# Side-chain swaps in a minibinder against bacterial thioredoxin

Target, bacterial thioredoxin: MKVKELTKQEFLNKVANYEASPEKWVYEGDKPCIVDFYATWCGPCKMIAPILEELAGEYEDKIDIYKIDTEKEEELAAAFGIRSIPSLLFCPMGEQPQMARGAMSKVDFKKAIDEVLLKNK

Starting minibinder: NEEEREVLRRAFTEGDAEALRRFLRERGVSEEEFEKVLPEFLEMRKKGSEFARESFVDYAMWIVAQQ

The predicted pose of the binder on its target:
């Protein structure tokens, strides 16, 4: 599995420590990332999971892809205002993150990666 | 739109699969595609939370947008 599941503590360390910096986005990663907020009961979440695994392989040297089980990490999901799933946090280098709500096709994922995360290909 | 989302919320809350079917059919979703959506409707209703409801509404609206 190329998509790594994170706990809240791993998110704080690898993505953003929003507890240490509540008023400022301080990105911790050395590459842009996608964070997939999901749950095991969620059909559309299950539909996009294999797409994200493919993309994690195709973009292995350029981005990281993570996932968060919202049933296990309720506080983390609440901190990002997650009201529905899947919800996808796109974290570019040096910019504010963007949240995409709902399922997406592989084509739409690639467009978002290229335009939001990689911009200067 | 918000009116469409409210129709879907009621169908989900009430477990009204026929209302869902009519909603999708009226917006160009084939019966074959409805048969794929129905199991997800039923599965997500088992959770029964507002979170699951909003997640399903997003999914149904996405299905409609693909038409």
């Amino acid at each position: 599995m190329k998509v790594k599941e994170l706990t809240k503590q791993e998110f704080l360390n690898k993505v953003a420590n929003y507890e240490a910096s509540p008023e400022k986005w301080v990105y911790e990663g050395d590459k842009p990332c996608i964070v997939d907020f999901y749950a095991t009961w969620c059909g559309p979440c299950k539909m996009i999971a294999p797409i994200l695994e493919e993309l994690a392989g195709e973009y292995e040297d350029k981005i990281d892809i993570y996932k968060i089980d919202t049933e296990k990490e309720e506080e983390l999901a609440a901190a990002f205002g997650i009201r529905s799933i899947p919800s996808l946090l796109f974290c570019p280098m040096g910019e504010q993150p963007q949240m995409a709500r709902g399922a997406m096709s592989k084509v739409d994922f690639k467009k978002a990666i290229d335009e939001v995360l990689l911009k200067n290909k | 739109n918000e009116e469409e989302r409210e129709v879907l919320r009621r169908a989900f809350t009430e477990g009204d699969a026929e209302a869902l079917r009519r909603f999708l059919r009226e917006r160009g979703v084939s019966e074959e595609e409805f048969e794929k959506v129905l199991p997800e409707f039923l599965e997500m209703r088992k959770k029964g939370s507002e979170f699951a409801r909003e997640s399903f509404v997003d999914y149904a609206m996405w299905i409609v947008a693909q038409q």

Every structure and effect described here is a computed prediction, and none comes from a binding experiment.

1. What does Lys47→Pro/Ser49→Thr, in a loop of the binder, do to the starting design? Prediction: The pair is expected to enhance affinity. Pro47 keeps the lysine's contact with target Trp41 but gives up its salt bridge to target Glu71, and binder Ser55 now reaches Trp41 too. Neither side chain at position 49 steadily touches the target. Proline may stiffen the loop, although neither swap can be credited alone. This variant becomes the template, the best design so far, on which further swaps are made.

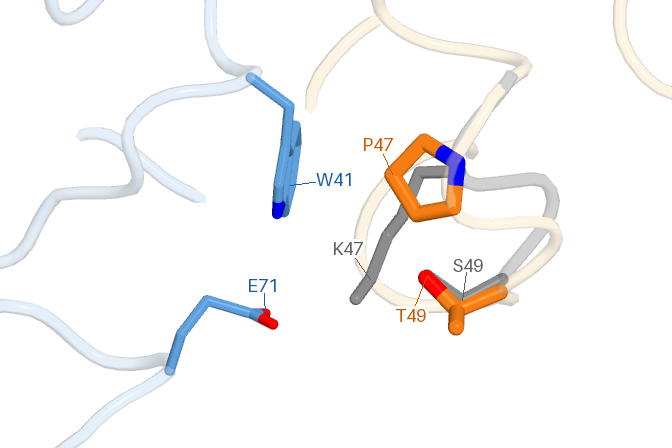
Lys47→Pro/Ser49→Thr, with old side chains in gray, new ones in orange, and target Trp41 and Glu71 in blue. In every panel, a dashed line is a polar contact in that particular model; the text follows the consensus of the predictions, so the two can differ.

2. How does the template respond to Phe51→Met in helix 4? Prediction: Computed affinity increases. Phenylalanine lies against target Trp41, Thr70 and the loop from Ile82 to Ile85. Methionine keeps only the hydrophobic partners, Trp41, Ile82 and Ile85. Its flexible chain may fit among them more comfortably than a rigid ring, even though it touches less of the target. Met51 is carried forward.

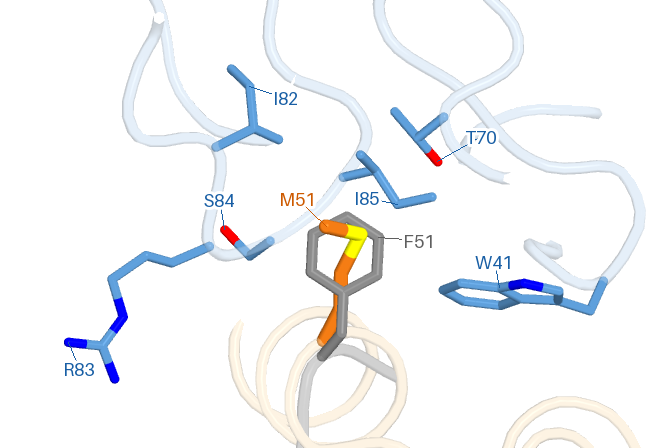
Phe51→Met among target Trp41, Thr70 and Ile82 through Ile85.

3. What follows from Met44→Ile in the binder's helix 3? Prediction: The swap is expected to reduce affinity greatly. Methionine spans target Trp41, Cys42 and Pro44, whereas isoleucine reaches only Trp41. Both side chains are hydrophobic, so length and shape probably make the difference. The template keeps Met44.

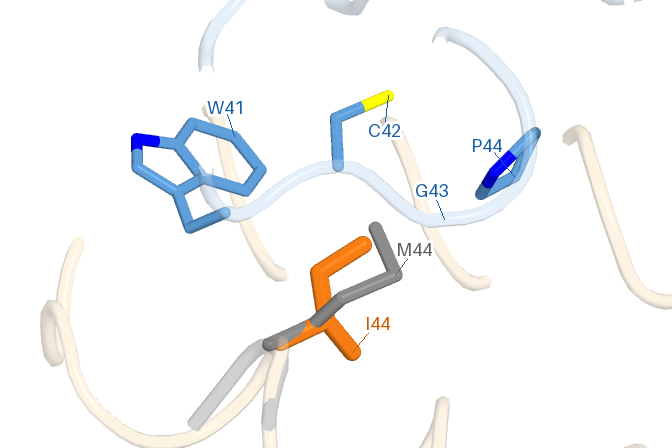
Met44→Ile beside target Trp41, Cys42, Gly43 and Pro44.

4. What is the effect of Pro47→Ile in the binder's loop? Prediction: Modelled affinity stays about the same. Isoleucine rests against target Trp41 as proline does, which suggests that this contact does not require the proline ring. Pro47 stays in the template.

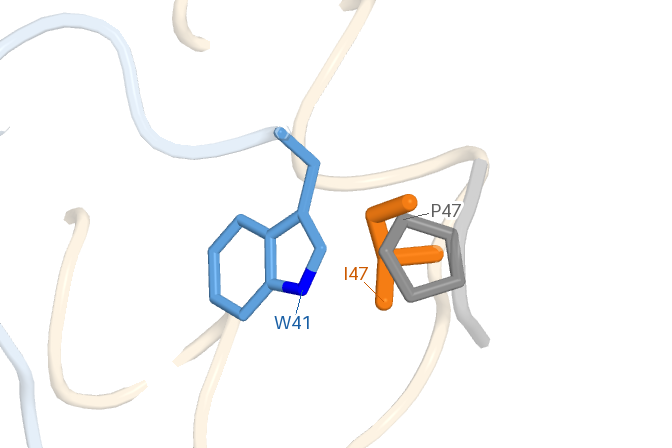
Pro47→Ile next to target Trp41.

5. How does a variant with Trp62→Ser in helix 4 fare? Prediction: Little change in affinity is expected. Tryptophan covers target Met47 and Ala103, while serine has no lasting partner. Elsewhere, binder Tyr59 picks up target Met47, binder Glu40 hydrogen-bonds to the backbone of target Gly43, and binder Glu50 forms a salt bridge with target Arg83. These gains may offset the missing ring. The template retains Trp62.

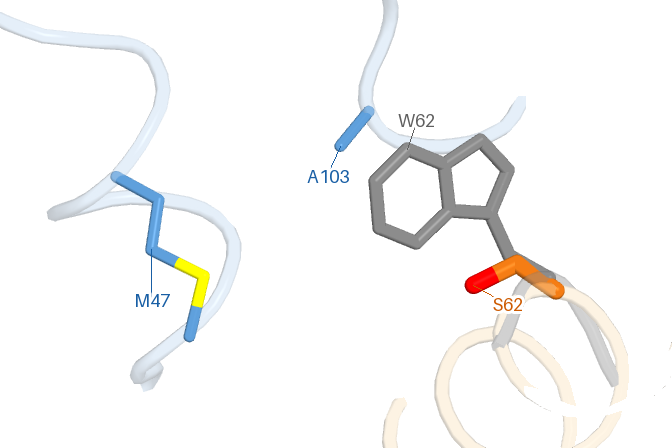
Trp62→Ser with target Met47 and Ala103.

6. What happens with Pro47→Trp in the binder's loop? Prediction: Computed affinity decreases sharply. The new ring still meets target Trp41, but binder Met44 loses touch with target Pro44. Since isoleucine is tolerated here, the likelier cause is tryptophan's bulk disturbing the neighboring packing, rather than the loss of proline. The swap is not kept.

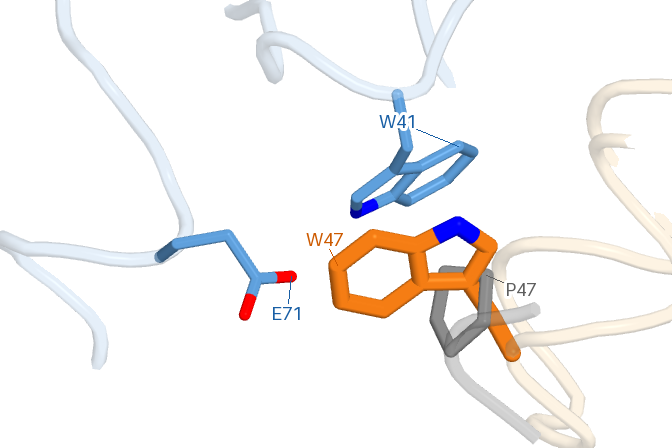
Pro47→Trp with target Trp41 and Glu71.

7. What does Met44→Ala do in helix 3 of the template? Prediction: It is expected to reduce affinity by a wide margin. Alanine only grazes target Trp41 and loses methionine's contacts with target Cys42 and Pro44. Binder Glu43 gains contact with Trp41, and binder Glu40 hydrogen-bonds to the backbone of target Gly43, but these apparently cannot replace a long nonpolar side chain. Met44 remains.

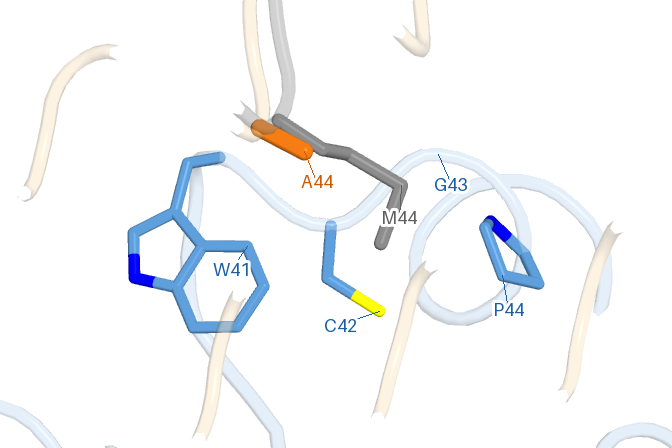
Met44→Ala facing target Trp41 through Pro44.

8. How does Ser55→Val in helix 4 affect the template? Prediction: Modelled affinity decreases steeply. Serine sits against target Trp41 and Ile85 and hydrogen-bonds to the Ile85 backbone. Valine keeps both neighbors and adds target Pro44, but has no hydroxyl for that bond. Binder Met51 also shifts from target Trp41 and Ile82 to Arg83 and Ser84. The lost bond and the displaced methionine may both contribute, and Ser55 is retained.

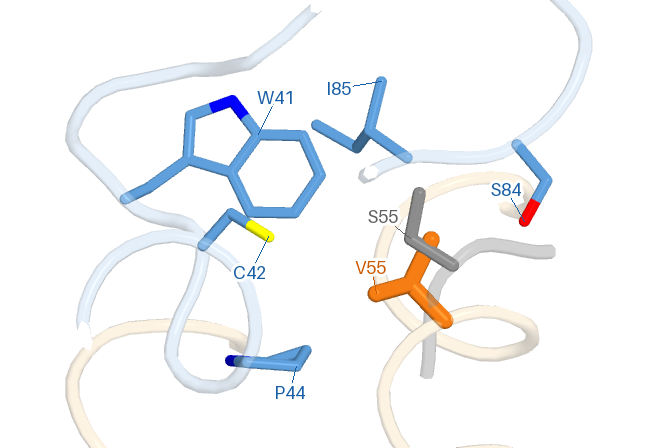
Ser55→Val among target Trp41, Cys42, Pro44, Ser84 and Ile85.

9. What comes of Glu54→Gln in the binder's helix 4? Prediction: Affinity is expected to hold roughly level. Either side chain only brushes target Arg83 and Ser84, so the negative charge seems to add little here. Binder Glu43 gains contact with target Trp41, without an evident net benefit. The template is unchanged.

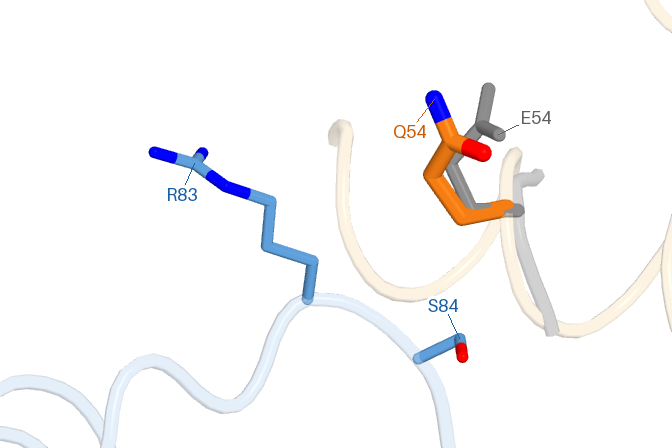
Glu54→Gln near target Arg83 and Ser84.

10. How does a variant with Glu40→Asp in helix 3 compare with the template? Prediction: This swap is expected to enhance affinity. Aspartate keeps the charge on a shorter chain and, like glutamate, only skims target Gly43. Binder Glu43 comes to lie against target Trp41, but it also does so in variant 9 with no gain, so the contacts do not fully explain the result. Asp40 joins the template.

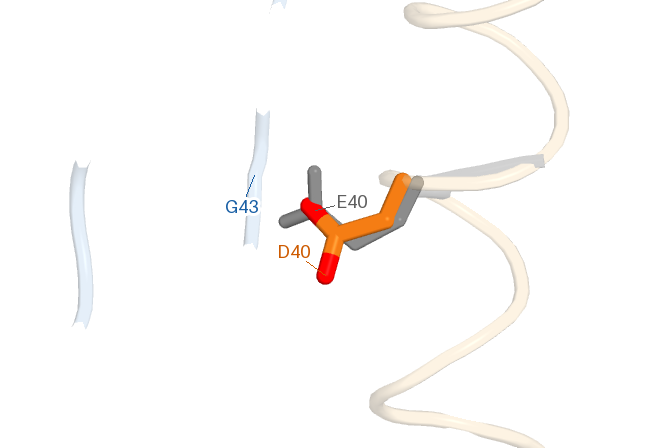
Glu40→Asp near target Gly43.

11. What is the result of Ser55→Phe in the binder's helix 4? Prediction: A large decrease in affinity is expected. The variant cannot be placed reliably on the target, so its contacts are unknown. Phenylalanine cannot supply serine's hydrogen bond to the backbone of target Ile85, and its ring probably overfills the space beside target Trp41. The template keeps Ser55.

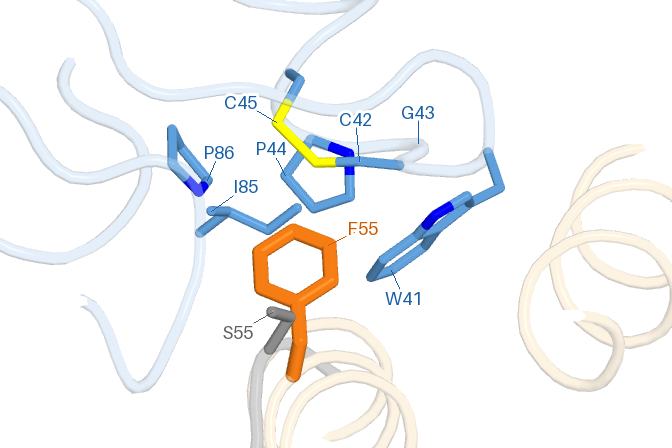
Ser55→Phe with target Trp41 through Cys45, Ile85 and Pro86.

12. What does the template make of Glu50→Ile in helix 4? Prediction: Computed affinity is essentially unchanged. Glutamate makes only glancing contact with target Arg83, and isoleucine makes none that persists. The position appears peripheral, with little to lose when its charge is removed. Glu50 stays.

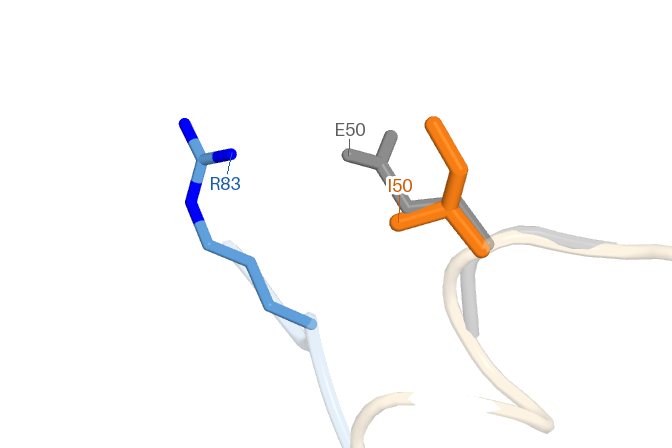
Glu50→Ile near target Arg83.

13. What happens when the binder's helix 4 carries Glu50→Leu/Glu54→Pro? Prediction: Together they are expected to reduce affinity severely. In the template, Glu50 lightly touches target Arg83, and Glu54 does the same to Arg83 and Ser84. No trustworthy bound arrangement emerges for the variant. Proline is the likelier culprit, since it lacks the backbone NH a helix needs and sits next to binder Ser55, while position 50 tolerates isoleucine. Neither swap is tested alone, however, and neither is kept.

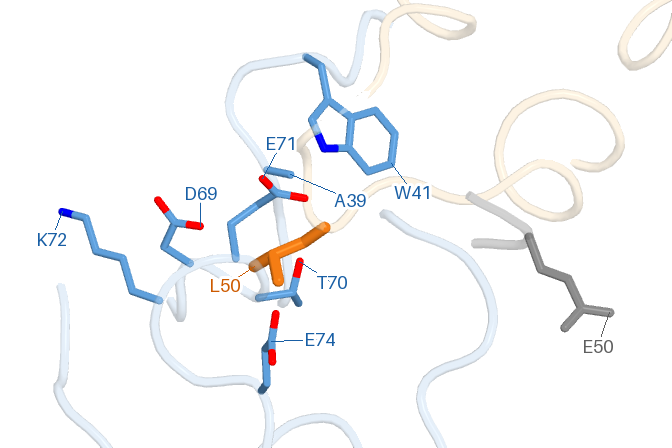
Glu50→Leu, with the variant laid onto the template's pose and target Trp41, Asp69, Thr70 and Glu71 among the residues drawn.

14. How does Pro47→Val in the binder's loop turn out? Prediction: Expected affinity remains close to the template's. Valine preserves the contact with target Trp41. Binder Glu43 and Ser55 slip away from that ring, and binder Met44 from target Cys42, at little apparent cost. As with isoleucine, a modest nonpolar side chain seems sufficient here. The template keeps Pro47.

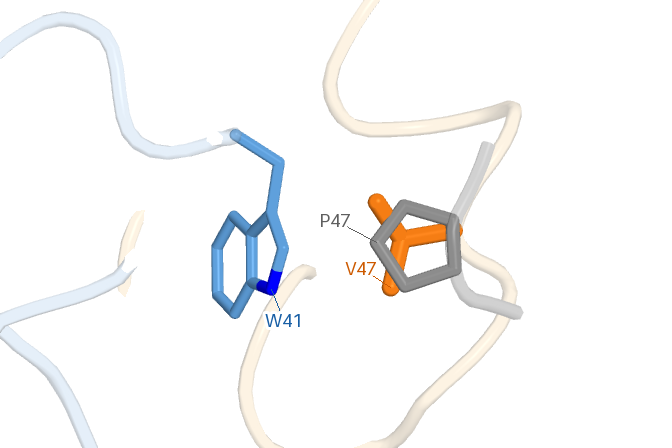
Pro47→Val next to target Trp41.

15. What is the effect of Met44→Ser/Glu54→Thr, in binder helices 3 and 4? Prediction: Modelled affinity decreases greatly. Ser44 scarcely reaches target Trp41 and gives up target Cys42 and Pro44, while Thr54 makes firmer contact with target Ser84 than glutamate does. Binder Met51 also loses target Trp41, and binder Asp58 no longer lies against target Arg101. The other swaps at position 44 point to methionine's removal as the main cause, though threonine may share the blame. Both swaps are dropped.

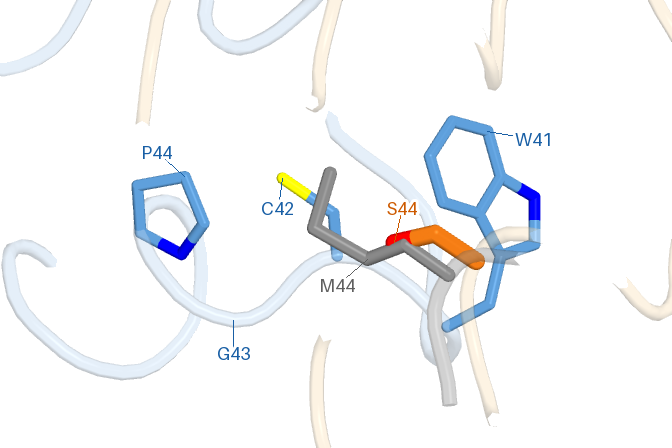
Met44→Ser beside target Trp41, Cys42, Gly43 and Pro44.

16. What follows from Met51→Tyr/Asp58→Trp in the binder's helix 4? Prediction: The pair is expected to reduce affinity strongly. Tyr51 keeps methionine's partners, adds target Arg83 and Ser84, and hydrogen-bonds to target Thr70. Trp58 still touches target Arg101 but forfeits aspartate's salt bridge to it and hydrogen bond to target Ser84. Losing these polar links may be costly, and variant 2 suggests that a ring suits position 51 less well, but the effects cannot be separated. The template stands.

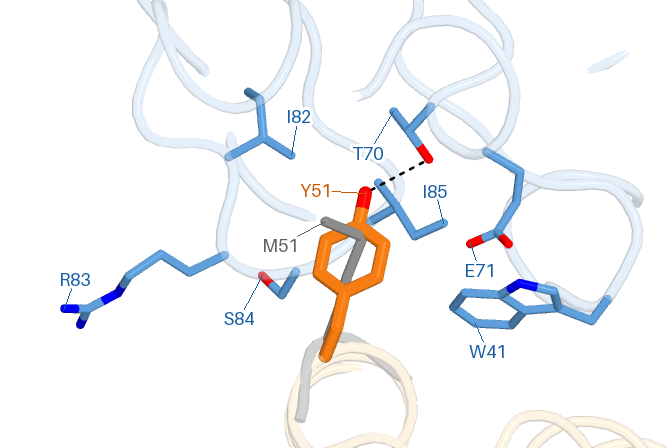
Met51→Tyr among target Trp41, Thr70, Glu71 and Ile82 through Ile85.

The best design overall is variant 10, which carries Glu40→Asp/Lys47→Pro/Ser49→Thr/Phe51→Met. Its predicted affinity is far higher than that of the starting design, and its interface is modelled with confidence.

Final minibinder: NEEEREVLRRAFTEGDAEALRRFLRERGVSEEEFEKVLPDFLEMRKPGTEMARESFVDYAMWIVAQQ

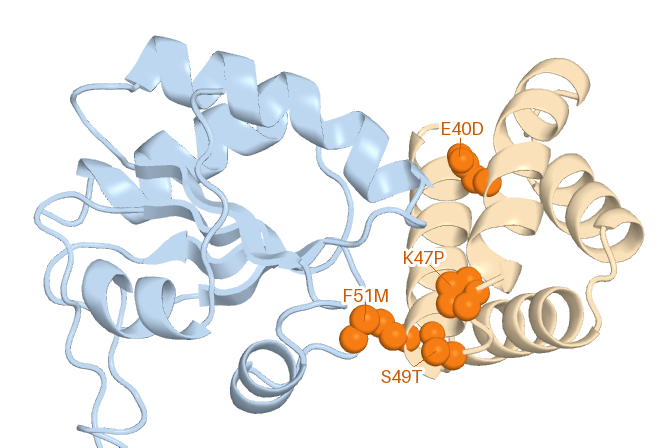
The whole final complex, with the target in pale blue, the binder in pale orange, and side chains that differ from the start as orange spheres.

The predictions favor a binder that surrounds target Trp41, here with Glu43, Met44, Pro47, Met51, Ala52 and Ser55. Binder position 44 calls for a long, unbranched nonpolar chain that extends to target Cys42 and Pro44. Position 55 calls for a small side chain that can hydrogen-bond to the backbone of target Ile85. At position 51, flexible methionine is preferred to phenylalanine against target Trp41, Ile82 and Ile85, while position 47 accepts proline, valine or isoleucine.

Farther out, binder Asp58 is probably worth keeping for its polar links to target Ser84 and Arg101, and aspartate is favored over glutamate at position 40, for reasons that remain unclear. Binder Tyr59 and Trp62 extend the interface over target Pro44, Met47 and Ala103, although Trp62 appears replaceable, as do the charges at binder positions 50 and 54. The predictions argue against shortening Met44, replacing Ser55 with a larger nonpolar residue, placing tryptophan at position 47 and, less certainly, putting proline within helix 4.